Biochemist: The target is the bacterial ribonuclease VapC, with this sequence: MIVLDTHVLVWWIGGDPKLSRKASDTIRKELPNGNLGIPAISAWEVGMLVAKGRLALGMDIDEWLNILLSVLNVTLLPLTAQAALDSTRLPGDFHGDPADRMIVATARAENAPLVTADQRIRAYRHVRTIW

The starting minibinder is: SLTLRELFDNIDKLFRITMHGDPDIMAKVARLKEEGKTMPREEFKAAFLELLEEIIAIQEKVNPAMAERYEELYEKVKESSQ

Computed backbone of the complex, before any changes:
């Protein structure tokens, strides 16, 4: 299992060159095995970007999400009560916003590396990251 | 297993999220979607596979991970008997 943060998810789907070579190669390797997870909070983040006019999906967001889950066989990782609580008490000094904290807590709960370009998350020593 | 037309309907959505910035491809998708309603099955299948080949070639350059997914879908369409 690998976990994608919200920006990596959007960049991958859109073919954005900001996606690193290592992130692209990792996604390519894991996608056929059904080992590609997205945190449920990323659906909220995508929804907010669309609502603010900062992201255009070219379709309804519910339909977009359904394609990810049914056509691409991406796994939606729920925000469990335990992960939500753990997001408030992450070990060490992590000062990310609430969405970042929930993404990190979800990856930790899955014991999975997080694919992310975010420098604060990459510097955080209590989650494995890929970039 | 999905019929050829059910495969097209599912994959059409993927075309839109990955190819919406390519007006030439999206015009071809729209034409196949409309004309495909009245095509003989084997003609529709051939046109669908040709469109997938073109999209795979584009995606290999900009999104190899997605290109591999499209290659899997290509094989599903090719093997479709319904």
């Amino acid at each position: 299992m690998i976990v994608l943060d919200t920006h990596v998810l959007v960049w991958w789907i859109g073919g954005d060159p900001k996606l690193s070579r290592k992130a692209s190669d990792t996604i390519r390797k894991e996608l056929p095995n059904g080992n590609l997870g997205i945190p449920a909070i990323s659906a909220w983040e995508v929804g907010m970007l669309v609502a603010k006019g900062r992201l255009a999906l070219g379709m309804d967001i519910d339909e977009w999400l359904n394609i990810l889950l049914s056509v691409l066989n991406v796994t939606l990782l729920p925000l469990t009560a335990q992960a939500a609580l753990d997001s408030t008490r992450l070990p060490g000094d992590f000062h990310g916003d609430p969405a970042d904290r929930m993404i990190v807590a979800t990856a930790r709960a899955e014991n999975a590396p997080l694919v992310t370009a975010d420098q604060r998350i990459r510097a955080y020593r209590h989650v494995r990251t890929i970039w | 297993s999905l019929t050829l037309r059910e495969l097209f309907d599912n994959i059409d959505k993927l075309f839109r999220i990955t190819m919406h910035g390519d007006p030439d491809i999206m015009a071809k998708v729209a034409r196949l979607k409309e004309e495909g309603k009245t095509m003989p099955r084997e003609e529709f299948k051939a046109a669908f596979l040709e469109l997938l080949e073109e999209i795979i070639a584009i995606q290999e350059k900009v999104n190899p991970a997605m290109a591999e997914r499209y290659e899997e879908l290509y094989e599903k369409v090719k093997e479709s008997s319904q």

All structures and effects of sequence changes here are computed predictions, not measurements.

If we swap in L14A and N63D, does the binder hold the target any differently?

Structural biologist: Yes, it is predicted to hold far less well. Binder L14 originally rests against target V71 and L72, while binder N63 hydrogen-bonds to the backbone of target W12 and touches G15. The variant cannot be placed reliably, and the two effects cannot be separated.

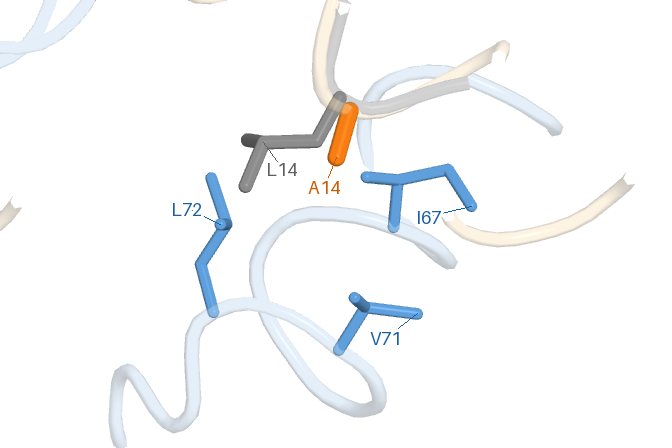
L14A near target I67, V71 and L72, with the old side chain gray, the new one orange and target residues blue. In every panel, a dashed line is a polar contact in that particular model; some don't hold up in repeat predictions, and the text doesn't count them.

Biochemist: How does N63H compare with the parent sequence in affinity?

Structural biologist: Its predicted affinity falls far short, and no dependable binding arrangement emerges. Histidine can donate a hydrogen bond, but its ring may not fit where this loop asparagine meets the backbone of target W12.

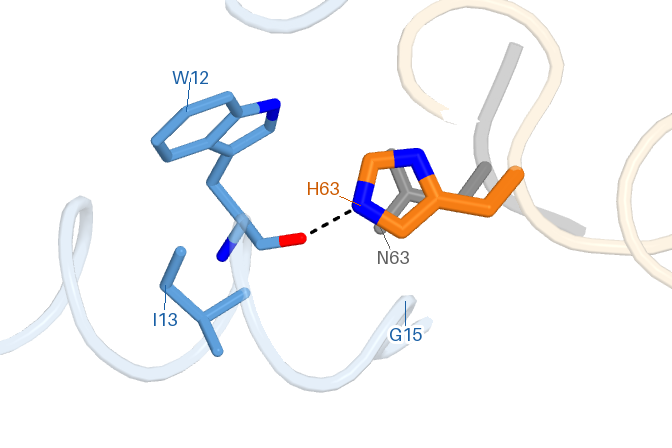
N63H beside target W12, I13 and G15.

Biochemist: Would N63Y strengthen the grip?

Structural biologist: No, it greatly weakens the predicted grip, leaving the binder's position uncertain. Tyrosine is probably too large to reproduce asparagine's close approach to target W12 and G15.

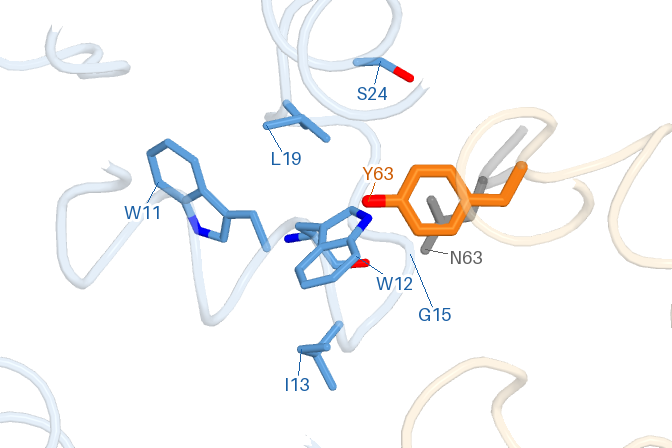
N63Y among target W12, I13, G15 and S24.

Biochemist: What would you expect E68Y to do to binding strength?

Structural biologist: Probably nothing, so the parent sequence stays. This position in the binder's fourth helix trades a salt bridge with target R28 for contact with P32, and the two may roughly cancel.

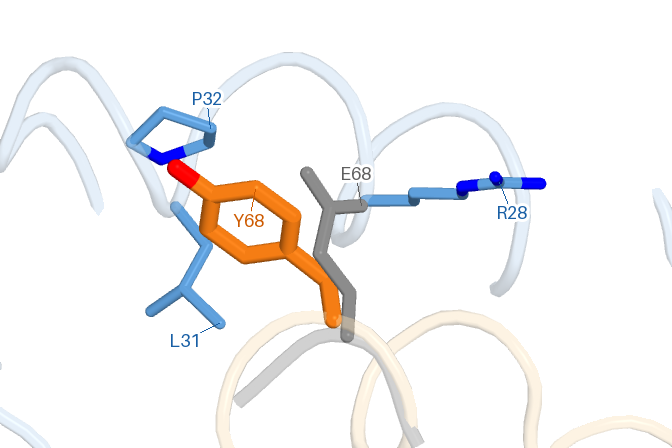
E68Y near target R28, L31 and P32.

Biochemist: Explain what E72M does to binding.

Structural biologist: It enhances predicted binding and joins the parent sequence. The glutamate, also in helix 4, only grazes target P32, whereas methionine lies against target L31, P32 and N73. A flexible, nonpolar chain plausibly suits that leucine and proline better than a charge does. Binder E60 also gains a salt bridge with target R28.

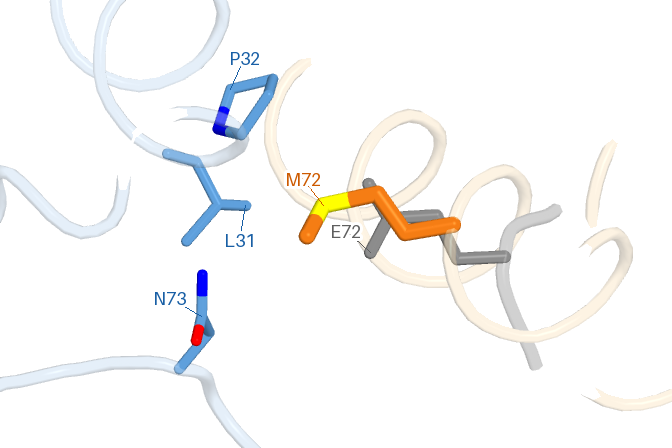
E72M beside target L31, P32 and N73.

Biochemist: Is binding worse or better with M66L?

Structural biologist: Worse, as modelled. Both side chains reach from helix 4 to target W12 and L72, so their own contacts do not explain it. Branched leucine may shift the binder: some contacts appear elsewhere, while others vanish, including the bridge from binder E60 to target R28.

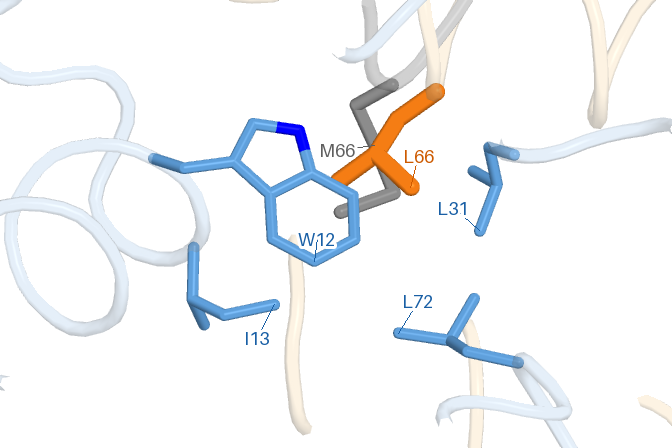
M66L among target W12, I13, L31 and L72.

Biochemist: If we swap in I17M, does the hold change?

Structural biologist: Yes, the binder is predicted to hold far better, and this becomes the parent sequence. From helix 1, isoleucine already meets target I13, M59, W64 and I67. Methionine keeps these and adds target L68 and L72, suggesting that its longer, unbranched chain fills this hydrophobic pocket more completely.

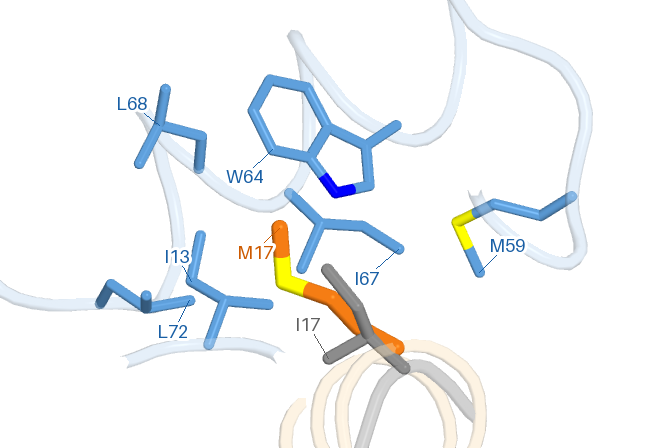
I17M among target I13, M59, W64, I67, L68 and L72.

Biochemist: How does the variant with L14K and R16W compare with the parent sequence?

Structural biologist: It falls far short in predicted affinity and has no reliable placement. In helix 1, L14K puts a charge where leucine meets the nonpolar target V71 and L72, while R16W removes the charge that pairs with target E63. Either or both could be responsible.

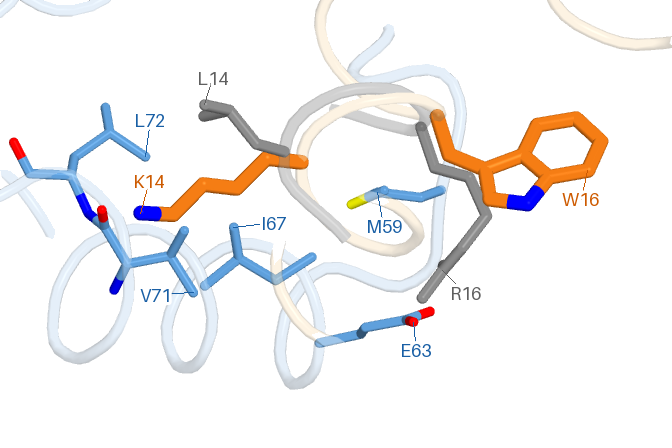
L14K and R16W laid onto the parent's pose, near target E63, V71 and L72.

Biochemist: Would M17S tighten the grip?

Structural biologist: No, the computed grip is much weaker. Of methionine's partners in the target pocket, serine keeps only M59. Such a small, polar side chain probably leaves the hydrophobic space unfilled.

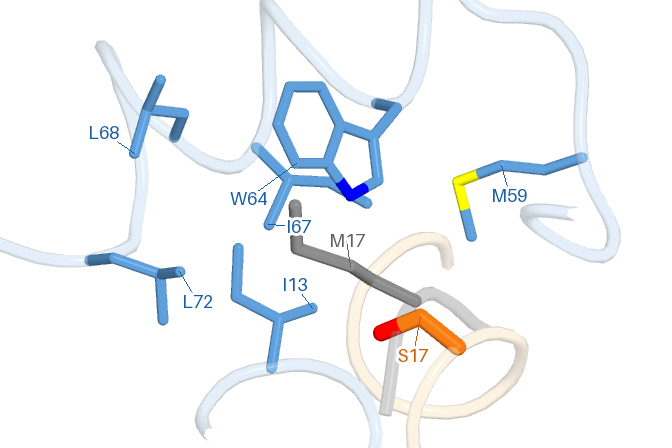
M17S among target I13, M59, W64, I67, L68 and L72.

Biochemist: What do you expect from A65T with R69K?

Structural biologist: Probably much weaker binding. In helix 4, alanine sits against target S24 and I27, whereas threonine meets W12, R28 and L31 instead. Lysine keeps arginine's hydrogen bond to the backbone of target V71 but loses L31. Binder L14 and M17 also lose contacts, so the interface may shift, though neither replacement can be singled out.

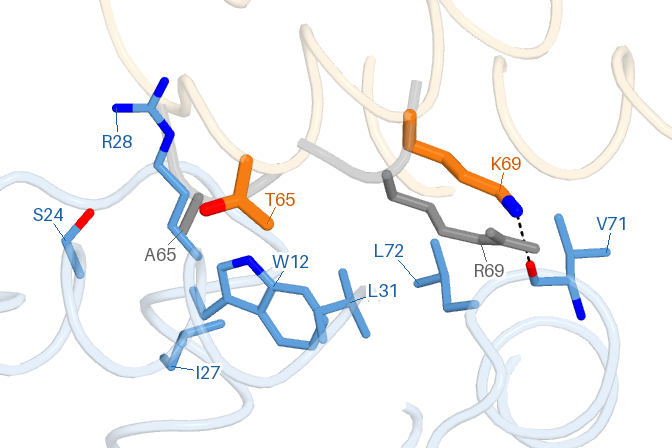
A65T and R69K near target W12, S24, I27, L31 and V71.

Biochemist: Explain how K13I affects binding.

Structural biologist: It severely impairs predicted binding. This helix 1 lysine lies along target I67 and V71, while isoleucine reaches only I67. Binder L14 also loses target V71, and binder E60 its salt bridge. Lysine's long, flexible stem may matter more here than added hydrophobicity.

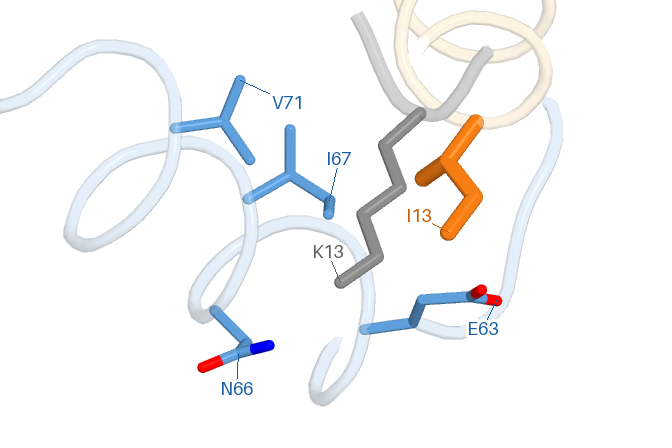
K13I near target E63, N66, I67 and V71.

Biochemist: Is binding worse or better with H20P?

Structural biologist: Neither; predicted binding is about the same, and the parent sequence stays. The loop histidine touches target G58, while proline makes no lasting contact, suggesting that this touch contributes little.

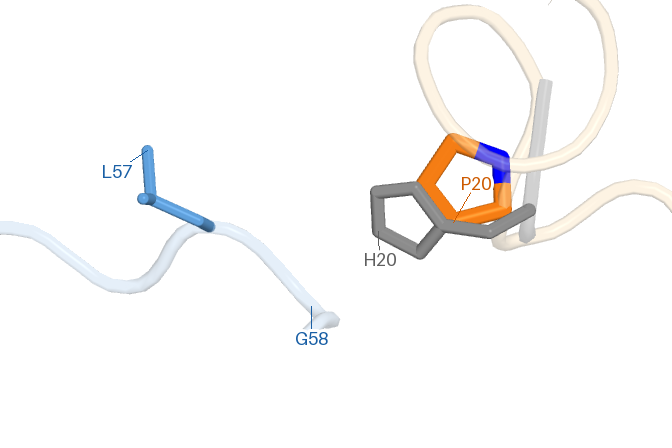
H20P beside target L57 and G58.

Biochemist: If we swap in F15A and R69A, does the binder hold on differently?

Structural biologist: Yes, it is predicted to hold better, and both enter the parent sequence. Binder position 15, in helix 1, has no persistent target contact before or after. Binder R69 meets target L31, L72 and N73 and hydrogen-bonds to the V71 backbone, whereas alanine only brushes L31 and L72. These lost contacts do not explain the gain, and neither replacement can take the credit alone.

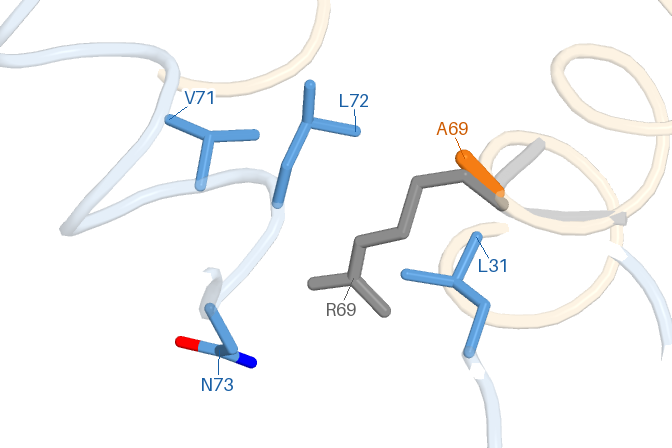
R69A near target L31, V71, L72 and N73.

Biochemist: How does E68Q with E71M compare with the parent sequence in affinity?

Structural biologist: It matches closely in the prediction and is not carried forward. Both helix 4 glutamates give up salt bridges with target R28. Glutamine still lies against target R28, L31 and P32, while methionine hardly reaches R28. Those bridges seem dispensable, perhaps because water competes for the charges.

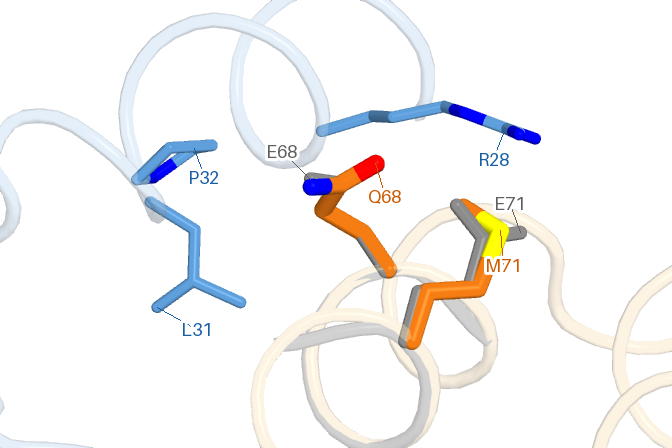
E68Q and E71M near target R28, L31 and P32.

Biochemist: Would N63L with A65H strengthen the grip?

Structural biologist: No, the modelled grip weakens sharply. Leucine still touches target G15 but cannot make asparagine's hydrogen bond to W12. Histidine exchanges alanine's contacts with target S24, I27 and R28 for W12 and G15, including a backbone hydrogen bond to W12. The lost asparagine bond and the added bulk may both contribute.

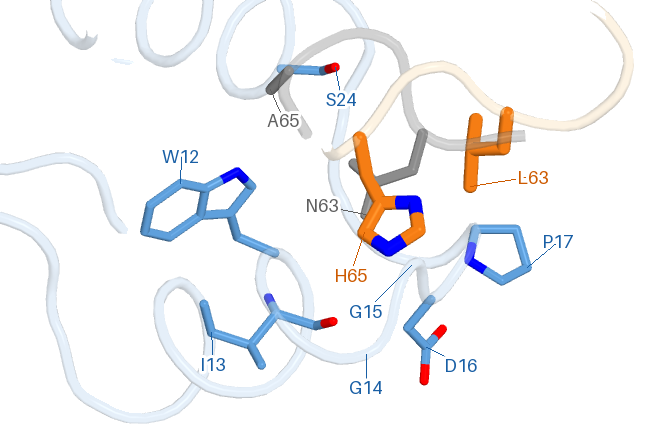
A65H and N63L near target W12, G15 and S24.

Biochemist: What would you expect N63L with M72W to do?

Structural biologist: Probably weaken binding greatly. Leucine again loses the hydrogen bond to target W12, while tryptophan keeps methionine's contacts with target L31 and P32 and adds N73. The other variants at binder position 63 make N63L the likelier cause, but this pair does not isolate it.

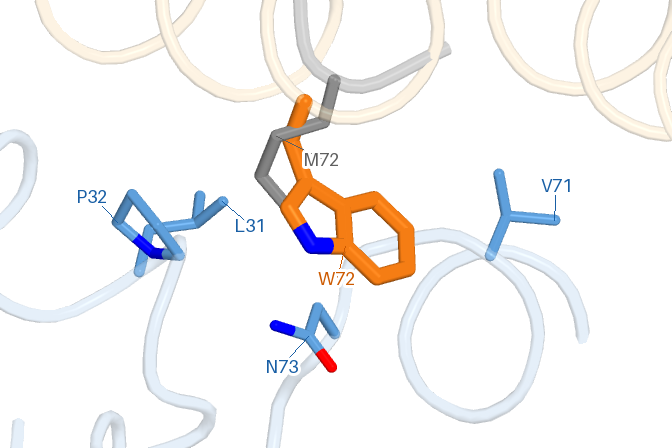
M72W beside target L31, P32, V71 and N73.

Biochemist: Explain what M17F with M66W does to binding.

Structural biologist: It strongly impairs predicted binding. Phenylalanine meets the same pocket residues as methionine. Tryptophan keeps target W12 and L72, loses I13 and adds a hydrogen bond to the W12 backbone. These modest changes hardly explain the drop, though rigid rings may fit less comfortably at one or both sites.

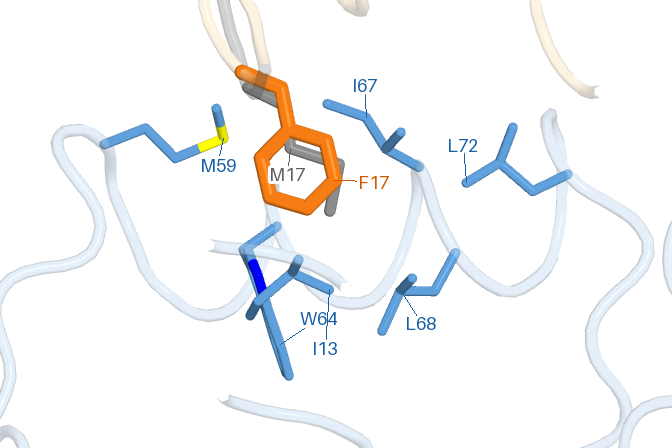
M17F among target I13, M59, W64, I67 and L68.

Biochemist: Is binding worse or better with E68D?

Structural biologist: Neither; computed binding is essentially unchanged, so the parent sequence stays. The shorter aspartate keeps the salt bridge with target R28 but no longer reaches L31 or P32, again suggesting a tolerant position.

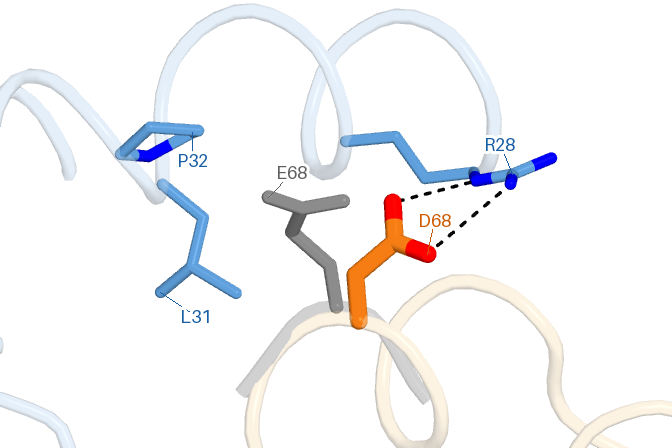
E68D near target R28, L31 and P32.

Biochemist: Which design is best overall?

Structural biologist: The one carrying F15A, I17M, R69A and E72M, which has a confidently modelled interface and is predicted to bind far better than the start.

Its sequence is: SLTLRELFDNIDKLARMTMHGDPDIMAKVARLKEEGKTMPREEFKAAFLELLEEIIAIQEKVNPAMAEAYEMLYEKVKESSQ

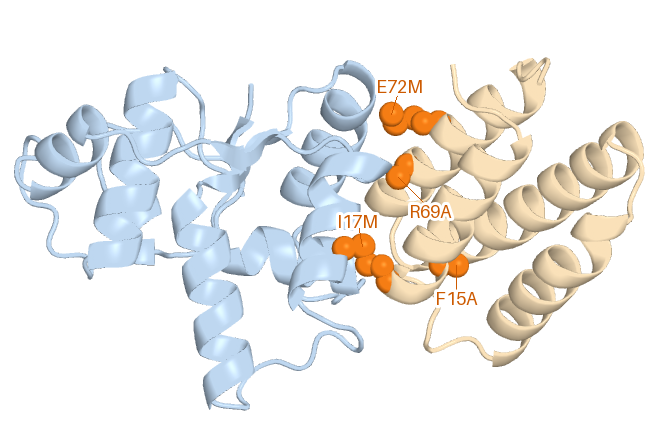
The whole final complex, with the target pale blue, the binder pale orange and side chains that differ from the start as orange spheres.

Biochemist: What does this target want from a binder?

Structural biologist: The predictions favor flexible, nonpolar side chains on binder helices 1 and 4. Methionine is preferred at position 17 for the pocket around target I13, M59, W64, I67 and L68, at 66 against target W12 and L72, and at 72 against target L31 and P32. They also favor asparagine at binder position 63, bonded to the backbone of target W12, and a long lysine at 13 along target I67.

Binder L14, R16 and a small A65 look worth keeping, although that evidence comes only from paired replacements, as does the support for alanines at 15 and 69. Binder positions 20, 68 and 71 tolerate the changes tried.

The predictions argue against replacing binder N63, putting a small polar residue at 17, using the branched side chains tried at 13, 17 and 66, or placing aromatic rings at 17 and 66 together. Fit appears to matter more than simply adding bulk or salt bridges.